Mutating a nanobody against an anti-sigma factor antagonist

The surface this nanobody covers is a largely helical face of an anti-sigma factor antagonist from Bacillota, where hydrophobic side chains lie among arginines and a lysine. Every structure described here is computed, and every effect on binding comes from a model's assessment of the interface, with nothing measured.

Target: MPLTVKKQGEKLVASIRGDIDHHSALALRNAIDEAISRFRSKTLVLDFSEVTFMDSSGVGLVLGRYRNICAYGGELELRGLSLRHMKIMKLSGIEKIAKIKGGEENVKAAK

Starting nanobody: QVQLQESGGGLVQAGGSLRLSCAASGNIDSLSLMGWYRQAPGKEREFVAAILRAGYTDYADSVKGRFTISRDNAKNTVYLQMNSLKPEDTAVYYCASILSNYWGQGTQVTVSS

In silico complex, binder last:
Amino acid sequence: MPLTVKKQGEKLVASIRGDIDHHSALALRNAIDEAISRFRSKTLVLDFSEVTFMDSSGVGLVLGRYRNICAYGGELELRGLSLRHMKIMKLSGIEKIAKIKGGEENVKAAK
Amino acid sequence: QVQLQESGGGLVQAGGSLRLSCAASGNIDSLSLMGWYRQAPGKEREFVAAILRAGYTDYADSVKGRFTISRDNAKNTVYLQMNSLKPEDTAVYYCASILSNYWGQGTQVTVSS
């Protein structure tokens, strides 16, 4: 499965690998939503570090997950976006609904 | 401050169509994610559809393929085209500014069998 989901404290981290397109987006959505329903974590993290290709289905995936976690009062964070993928997310308006980070603890590691 | 005014509700026979409109005002950030929710008598309010300013959409599974959300950013208006209506679509439909948690007054849609 091109998806790994781990609970890390108050965060649920979904690490996506490979392509995000119309073919893969449905399975990714279903697996992530199942994990959200099970754990109801305060923060959902979508990690794009190993995503090789992403079309507009990636924006829809993020939007749908935001809407799902907002039902529980949760927050959405995106990590590991390439410069190209970050531009897509910003142009689509995703930065208004999710925190976009290059790595949450990079400040501490840079010491 | 966000202001939302729905219109276009009414009575329609099963299989028919209606188009809802939502005239919105507010700052650009408050109107970035707009949507429609509905509430049937005795039920909790449920999500129907959402749209980002850039045109990206999300739909509830129950309406996918039948309903289309759209927006005209020049007019600050959001639309919900509802086709192939079923009696179970009967509800008060609310326009929402999702990021600001603001709701319109609602417009009644009644689908008769």

Residues are numbered sequentially along each chain, without an antibody numbering scheme. At the outset, the binder's CDR1 and CDR2 loops meet target Leu63, CDR1 and CDR3 meet Tyr66, and framework Phe47 rests against Arg67. Binder Asp29, Asp58 and Asp61 form salt bridges with target Lys96, Arg67 and Arg29, respectively. Each mutant is compared with the parent sequence, meaning the best design so far, and all mutations are in the binder.

We begin with Leu33Tyr, in CDR1, where the leucine lies against target Leu63 and Tyr66. In the presence of this mutation, predicted binding appears diminished, and the parent sequence stays. The model cannot place the mutant reliably, so its contacts are unknown. A rigid ring with a polar tip may fit this hydrophobic spot less well than leucine.

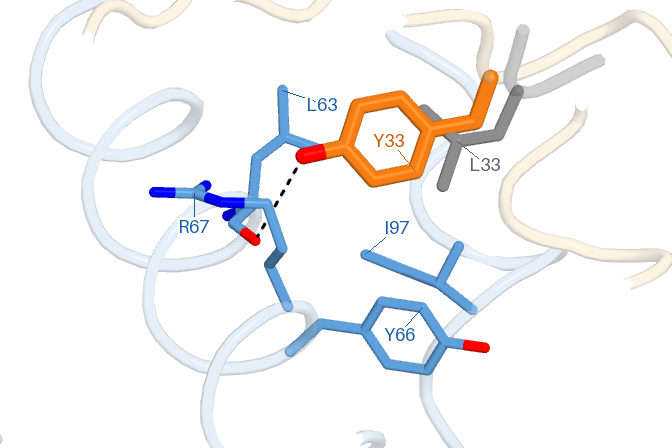
Leu33Tyr near target Leu63, Tyr66, Arg67 and Ile97, with the old side chain in gray, the new one in orange and target residues in blue. Here and below, any dashes link polar atoms that lie close in one sampled model; the text follows the consensus of the predictions, so the two can differ.

Ser32Asp/Leu52Asn changes a CDR1 serine that grazes target Lys96 and a CDR2 leucine that touches Leu63. Introduced into the parent sequence, the pair produces a large loss in predicted binding and is dropped. No dependable complex emerges. Aspartate could in principle pair with the lysine, so a polar amide replacing a hydrophobic contact at 52 is the likelier culprit, though the two are not tested separately.

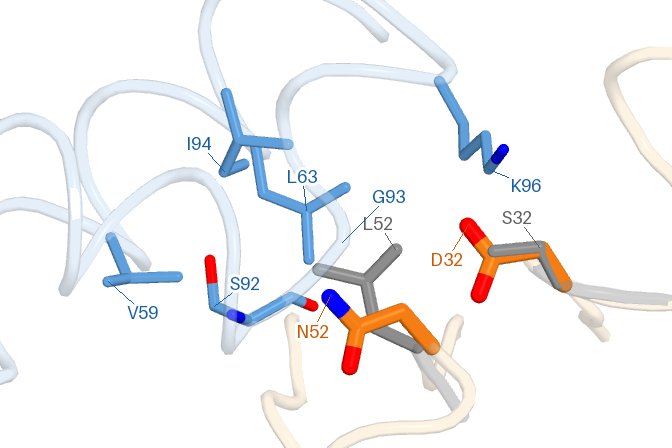
Ser32Asp/Leu52Asn laid onto the parent pose, near target Leu63, Ile94 and Lys96.

Leu52His/Tyr56Trp alters the same leucine along with a CDR2 tyrosine that lies against target Ser56, Val59 and Ser92. With both in place, the target is predicted to be engaged far worse than by the parent sequence, which is kept. The binding mode is again uncertain. Histidine adds polarity and tryptophan adds bulk, and either could unsettle the loop.

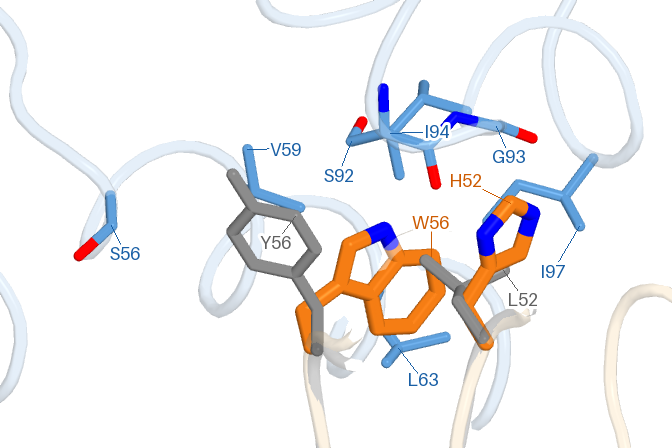
Leu52His/Tyr56Trp laid onto the parent pose, near target Ser56, Val59, Leu63 and Ser92.

Leu99Ser shortens a CDR3 side chain that contacts target Tyr66, Lys96 and Ile97. Once it is made, the modelled interaction is strengthened, and this mutant becomes the parent sequence. The serine only brushes Tyr66 and Ile97, but binder Ser32, Leu33 and Leu52 gain contacts with Lys96, Ile97 and Ile94, respectively. Binder Tyr56 leaves target Ser56 and Ser92, and Asp58 leaves Leu63. The benefit seems to come from the nanobody settling differently, more than from anything the serine touches.

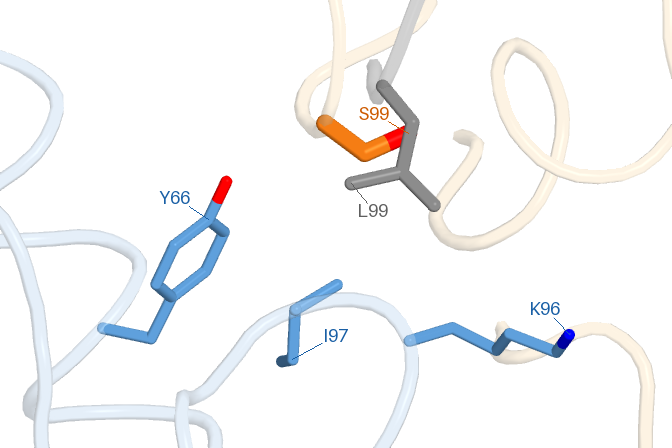
Leu99Ser beside target Tyr66, Lys96 and Ile97.

Tyr56Gly/Thr57Ile changes neighbors in CDR2. The tyrosine now hydrogen bonds to the backbone of target Ser56 and Gly60 and lies against Val59, Gly60 and Leu63, while the threonine has no lasting contact. The model predicts greatly improved binding, and both mutations are carried forward. Gly56 forms a backbone-to-backbone hydrogen bond with target Ser92, and Ile57 lightly touches Val59, Gly60 and Leu63. Binder Leu52 gains Gly93 and Ile97, and Asp58 gains Gly60. Meanwhile CDR1 gives up the Asp29 salt bridge and Ser32 contact with Lys96, as well as the Leu33 contact with Ile97. Removing the ring plausibly lets CDR2 lie closer to the target, although the isoleucine may share the credit.

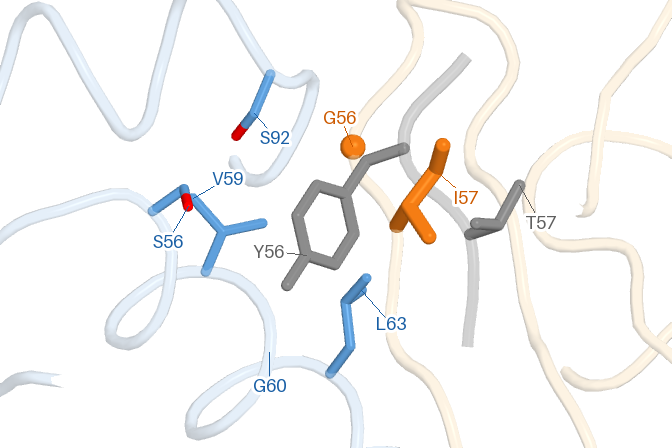
Tyr56Gly/Thr57Ile beside target Ser56, Val59, Gly60, Leu63 and Ser92.

Ala54Ile enlarges a CDR2 residue that just reaches target Leu91, Ser92 and Gly93. In its presence, predicted binding appears sharply diminished, so the alanine stays. The isoleucine does sit against Gly93, and that contact alone does not explain the loss. A branched side chain may be awkward so near the target's backbone.

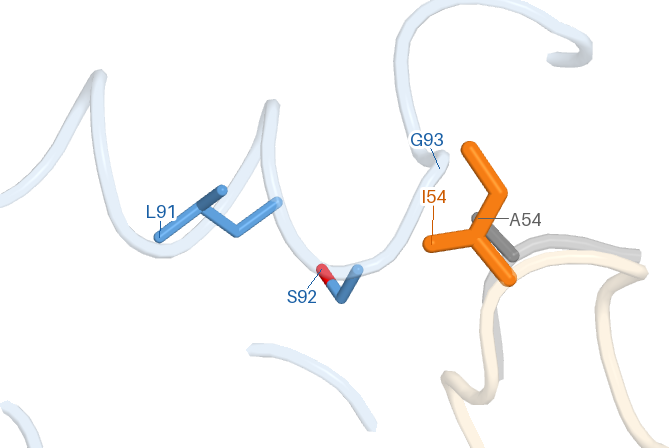
Ala54Ile beside target Leu91, Ser92 and Gly93.

Ala54Pro replaces the same lightly touching alanine with a compact ring. Introduced into the parent sequence, it produces a loss in predicted binding, milder than with isoleucine, and is set aside. Proline contacts target Ser92 and Gly93, and binder Ser32 regains Lys96, so more contact need not mean a better design. Proline's extra bulk or its constrained backbone may disturb the loop.

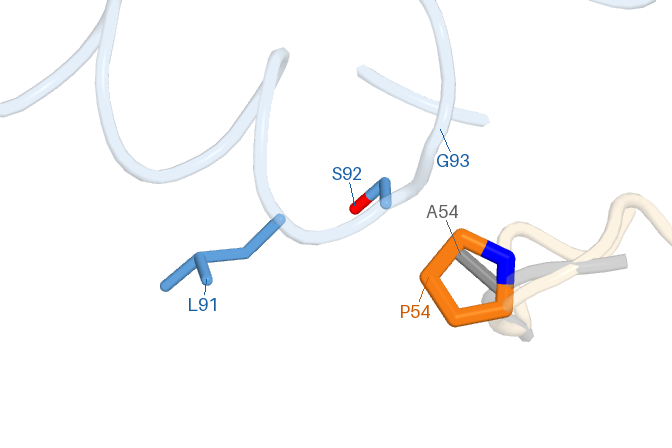
Ala54Pro beside target Leu91, Ser92 and Gly93.

Gly56Phe/Ser99Leu changes the glycine bonded to target Ser92 and the serine that now rests against Tyr66. With these in place, the model has the target engaged far worse than by the parent sequence, and neither is kept. Phe56 touches Val59 and Ser92 without the backbone bond, and Leu99 touches Tyr66 and Ile97. The Asp29 salt bridge to Lys96 returns and binder Ala54 meets Ser92, but Leu52 loses Gly93 and Ile97, and Asp58 loses Gly60. This largely undoes the closer seating of CDR2, perhaps because the ring props the loop away.

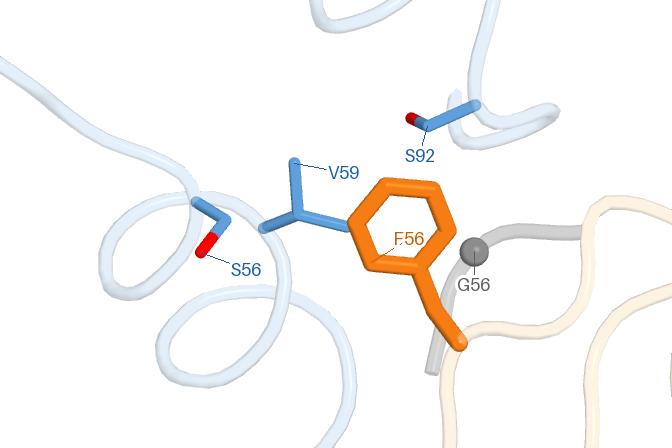
Gly56Phe beside target Ser56, Val59 and Ser92.

Leu52Phe/Gly56Phe pairs that glycine substitution with a change to the leucine nestled among target Leu63, Gly93, Ile94 and Ile97. Once both are made, the predicted interaction is severely undermined, and the parent sequence stands. The model finds no convincing placement. Phenylalanine keeps position 52 hydrophobic, but two rings may be more than this close-fitting loop can hold.

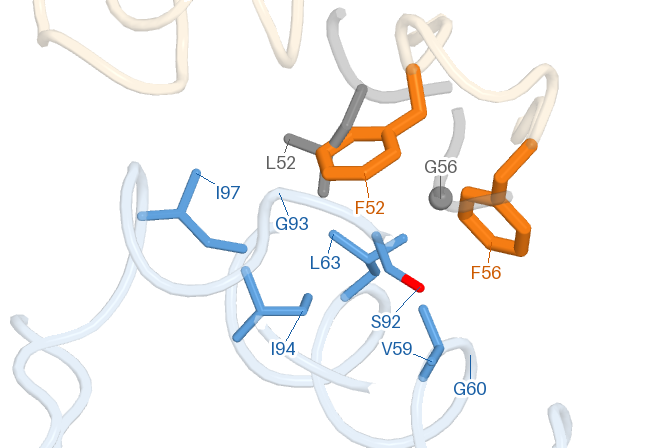
Leu52Phe/Gly56Phe beside target Val59, Leu63, Ser92, Gly93, Ile94 and Ile97.

Ala54Val/Ile57Val changes two light contacts, the alanine's with target Leu91, Ser92 and Gly93, and the isoleucine's with Val59, Gly60 and Leu63. The prediction is for heavily impaired binding, and the pair is discarded. Val54 lies against Ser92, while Val57 skims only Gly60 and Leu63. These small differences explain little, though the result agrees with the earlier losses on enlarging position 54.

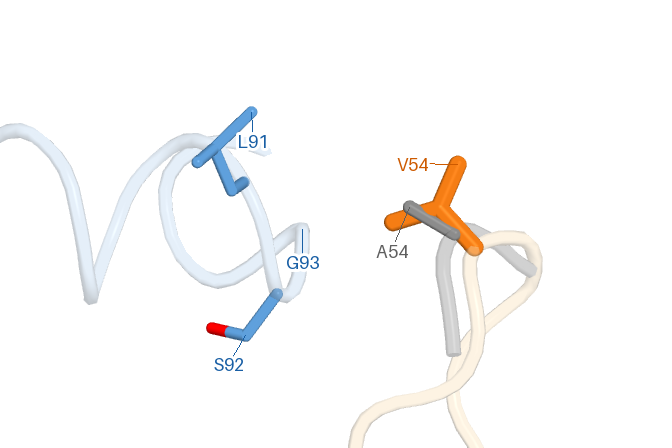
Ala54Val beside target Leu91, Ser92 and Gly93.

Leu33Glu/Ile57Leu puts a charge in place of the leucine against target Leu63 and Tyr66, and swaps the lightly touching isoleucine for its isomer. In the presence of the pair, modelled binding appears greatly diminished, and the parent sequence remains. Glu33 loses both contacts and only grazes Ile97. Leu57 keeps the same faint contacts as isoleucine, and binder Ala54 gains Ser92. Lost hydrophobic packing at 33 is the more likely cause.

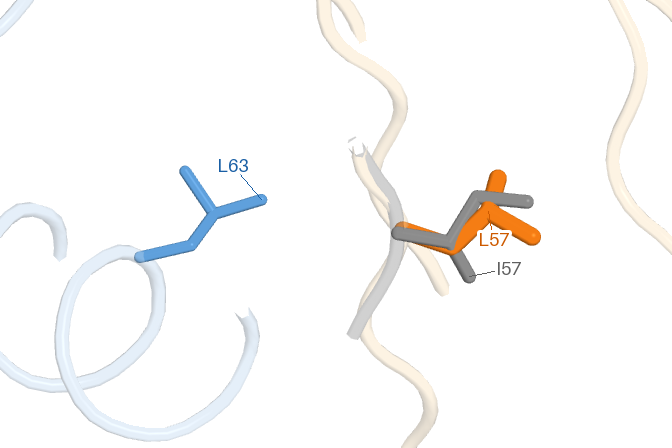
Ile57Leu beside target Leu63.

Ser32Gln/Ser99Phe enlarges two serines, the first just within reach of target Lys96 and Ile97, the second against Tyr66. Introduced into the parent sequence, they produce a gain in predicted binding, and this mutant becomes the new parent. Gln32 lies along Lys96, and Phe99 contacts both Tyr66 and Ile97, while binder Leu52 loses Ile97 and Ile98 loses Arg67. Glutamine's length may help it reach the lysine, and an aromatic ring suits tyrosine and isoleucine neighbors, but either mutation could be responsible. Since serine earlier outperformed leucine at 99, size alone is no guide there.

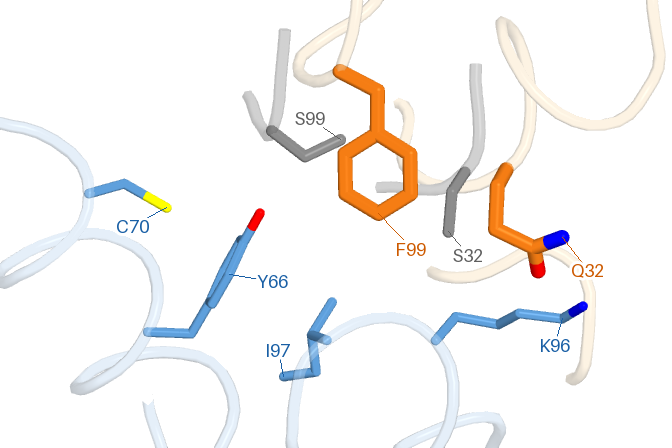
Ser32Gln/Ser99Phe beside target Tyr66, Cys70, Lys96 and Ile97.

Leu52His is now tried alone, replacing a leucine that contacts target Leu63, Gly93 and Ile94. With it in place, the target is expected to be engaged far worse than by the parent sequence, so leucine is retained. The model cannot settle on a complex. This time the loss belongs to position 52, and it suggests that a flat, polar ring is a poor match for these aliphatic neighbors.

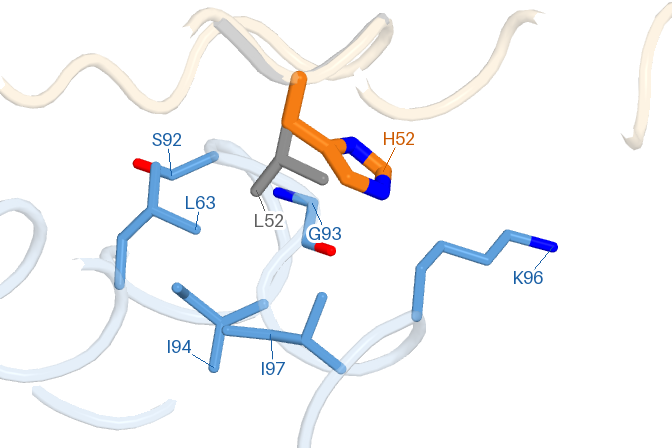
Leu52His laid onto the parent pose, near target Leu63, Gly93 and Ile94.

Leu52Tyr/Asp58Ile changes that leucine and the CDR2 aspartate, which touches target Gly60 and Leu63 and forms a salt bridge with Arg67. Once they are made, the computed interaction is badly undermined, and both are rejected. No trustworthy pose shows what happens, but tyrosine may crowd the leucine's site, and isoleucine cannot pair with arginine.

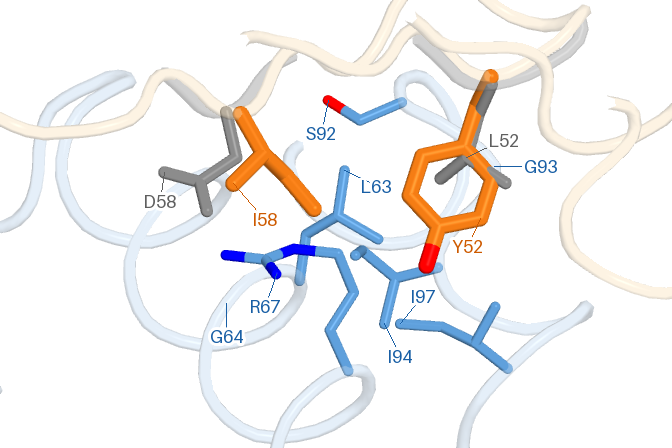
Leu52Tyr/Asp58Ile laid onto the parent pose, near target Leu63, Arg67, Gly93 and Ile94.

Asp58Asn/Phe99Leu neutralizes the partner of target Arg67 and shrinks the residue against Tyr66 and Ile97. The model returns strongly impaired binding, leaving the parent sequence unchanged. The mutant's position on the target is unresolved. Asparagine keeps aspartate's shape, so the missing charge may matter, but leucine at 99 has already fared worse than serine and could contribute too.

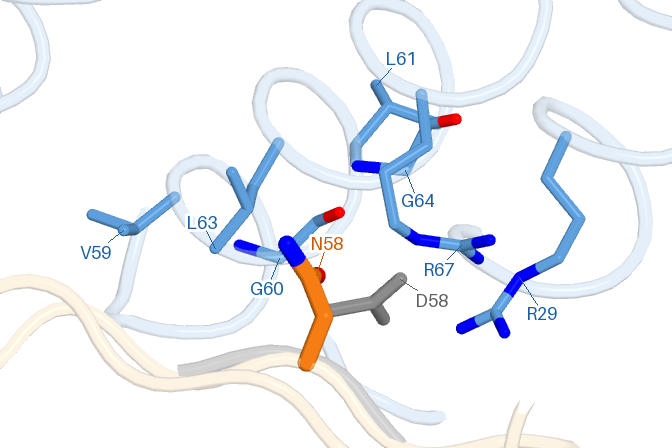
Asp58Asn laid onto the parent pose, near target Gly60, Leu63 and Arg67.

Leu33Lys/Ile57Met replaces the leucine against target Leu63 and Tyr66 and the isoleucine that skims Val59, Gly60 and Leu63. In their presence, predicted binding appears much diminished, and neither is adopted. There is no reliable structure to inspect. Lysine would bring a positive charge to a hydrophobic spot on an already basic face, while methionine's part is unknown.

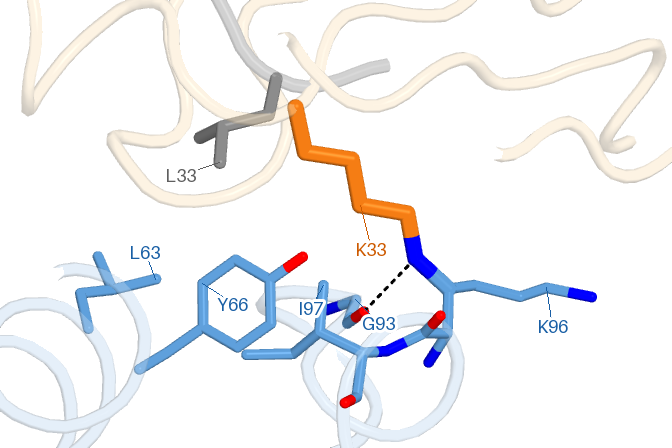
Leu33Lys beside target Leu63, Tyr66, Lys96 and Ile97.

Leu33Val/Gly55Leu shortens the same leucine and adds a side chain to a CDR2 glycine in slight contact with target Ser92. Introduced into the parent sequence, the pair produces a large predicted loss in binding and is not kept. Val33 holds Leu63 but loses Tyr66, and Leu55 only brushes target Ser56, Val59 and Ser92. Binder Gly56 loses its backbone bond, Asp58 trades Gly60 and Leu63 for Gly64, and Leu52 gains Ser92. Valine seems too short to span its site, and the added leucine may displace CDR2.

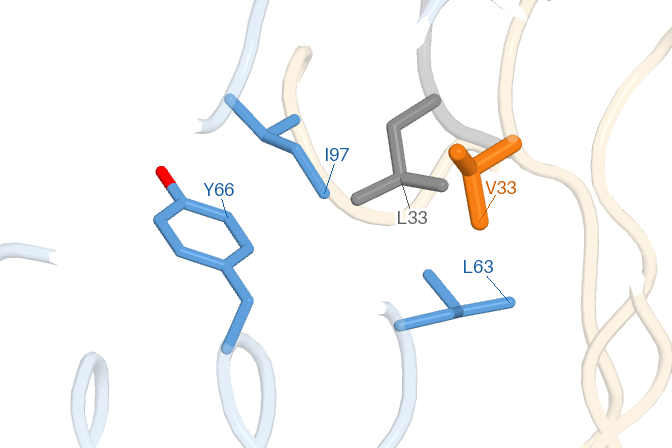
Leu33Val beside target Leu63, Tyr66 and Ile97.

Gly56Arg/Asp58Gly changes the residues that make the backbone bond to target Ser92 and the salt bridge to Arg67. With both in place, the model expects the target to be engaged far worse than by the parent sequence, which stays. It offers no credible arrangement of the two proteins. Arginine probably crowds position 56, and together the mutations make the loop more positive opposite a basic surface.

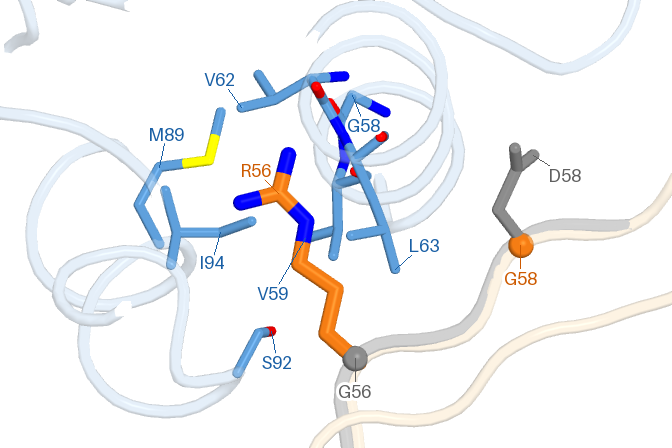
Gly56Arg/Asp58Gly laid onto the parent pose, near target Val59, Leu63, Ser92 and Ile94.

Gly56Leu changes only the glycine bonded to target Ser92. Once it is made, the predicted interaction is deeply undermined, so glycine is kept. The mutant cannot be placed with any certainty. Even a hydrophobic side chain near target Val59 and Leu63 is disfavored, which suggests that glycine's small size or backbone freedom is what lets the loop approach.

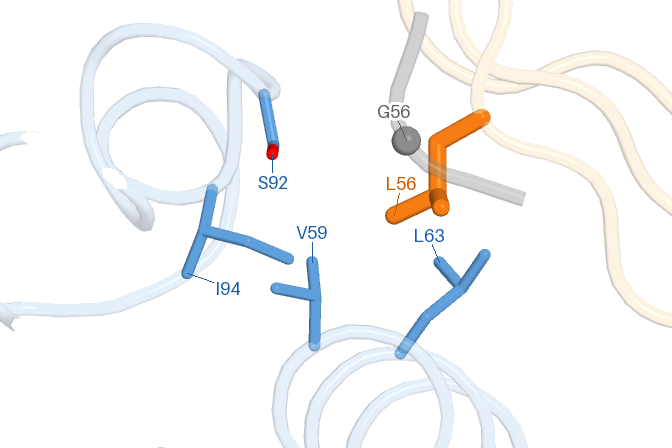
Gly56Leu beside target Val59, Leu63, Ser92 and Ile94.

The best design overall is Ser32Gln/Tyr56Gly/Thr57Ile/Leu99Phe, with position 99 reached by way of serine. It is predicted to bind far better than the starting nanobody, and the model is confident of its interface.

Final nanobody: QVQLQESGGGLVQAGGSLRLSCAASGNIDSLQLMGWYRQAPGKEREFVAAILRAGGIDYADSVKGRFTISRDNAKNTVYLQMNSLKPEDTAVYYCASIFSNYWGQGTQVTVSS

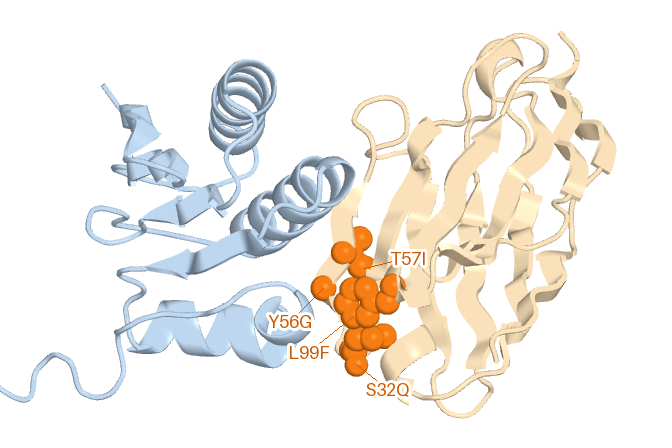
The whole final complex, with the target in pale blue, the binder in pale orange and side chains that differ from the start as orange spheres.

The predictions favor a binder that covers target Leu63 with leucines at 33 and 52, the first also reaching Tyr66 and the second Gly93 and Ile94. They favor a compact CDR2, with alanine at 54, glycine at 55 and especially glycine at 56, whose backbone bonds to target Ser92. Isoleucine at 57 accompanies the largest gain, and glutamine at 32 and phenylalanine at 99 help as a pair, against Lys96 and against Tyr66 and Ile97, though none of these three is tested alone.

Aspartate at 58 appears worth keeping opposite target Arg67, with the caveat that it is only ever changed alongside another residue. The framework contacts, Phe47 with Arg67 and Asp61 with Arg29, persist untested, as does binder Lys64 near the like charge of Arg29, whereas the Asp29 salt bridge to Lys96 seems dispensable. The predictions argue against charges or rings in place of the two leucines, added bulk from 54 to 56, and loss of the negative charge at 58.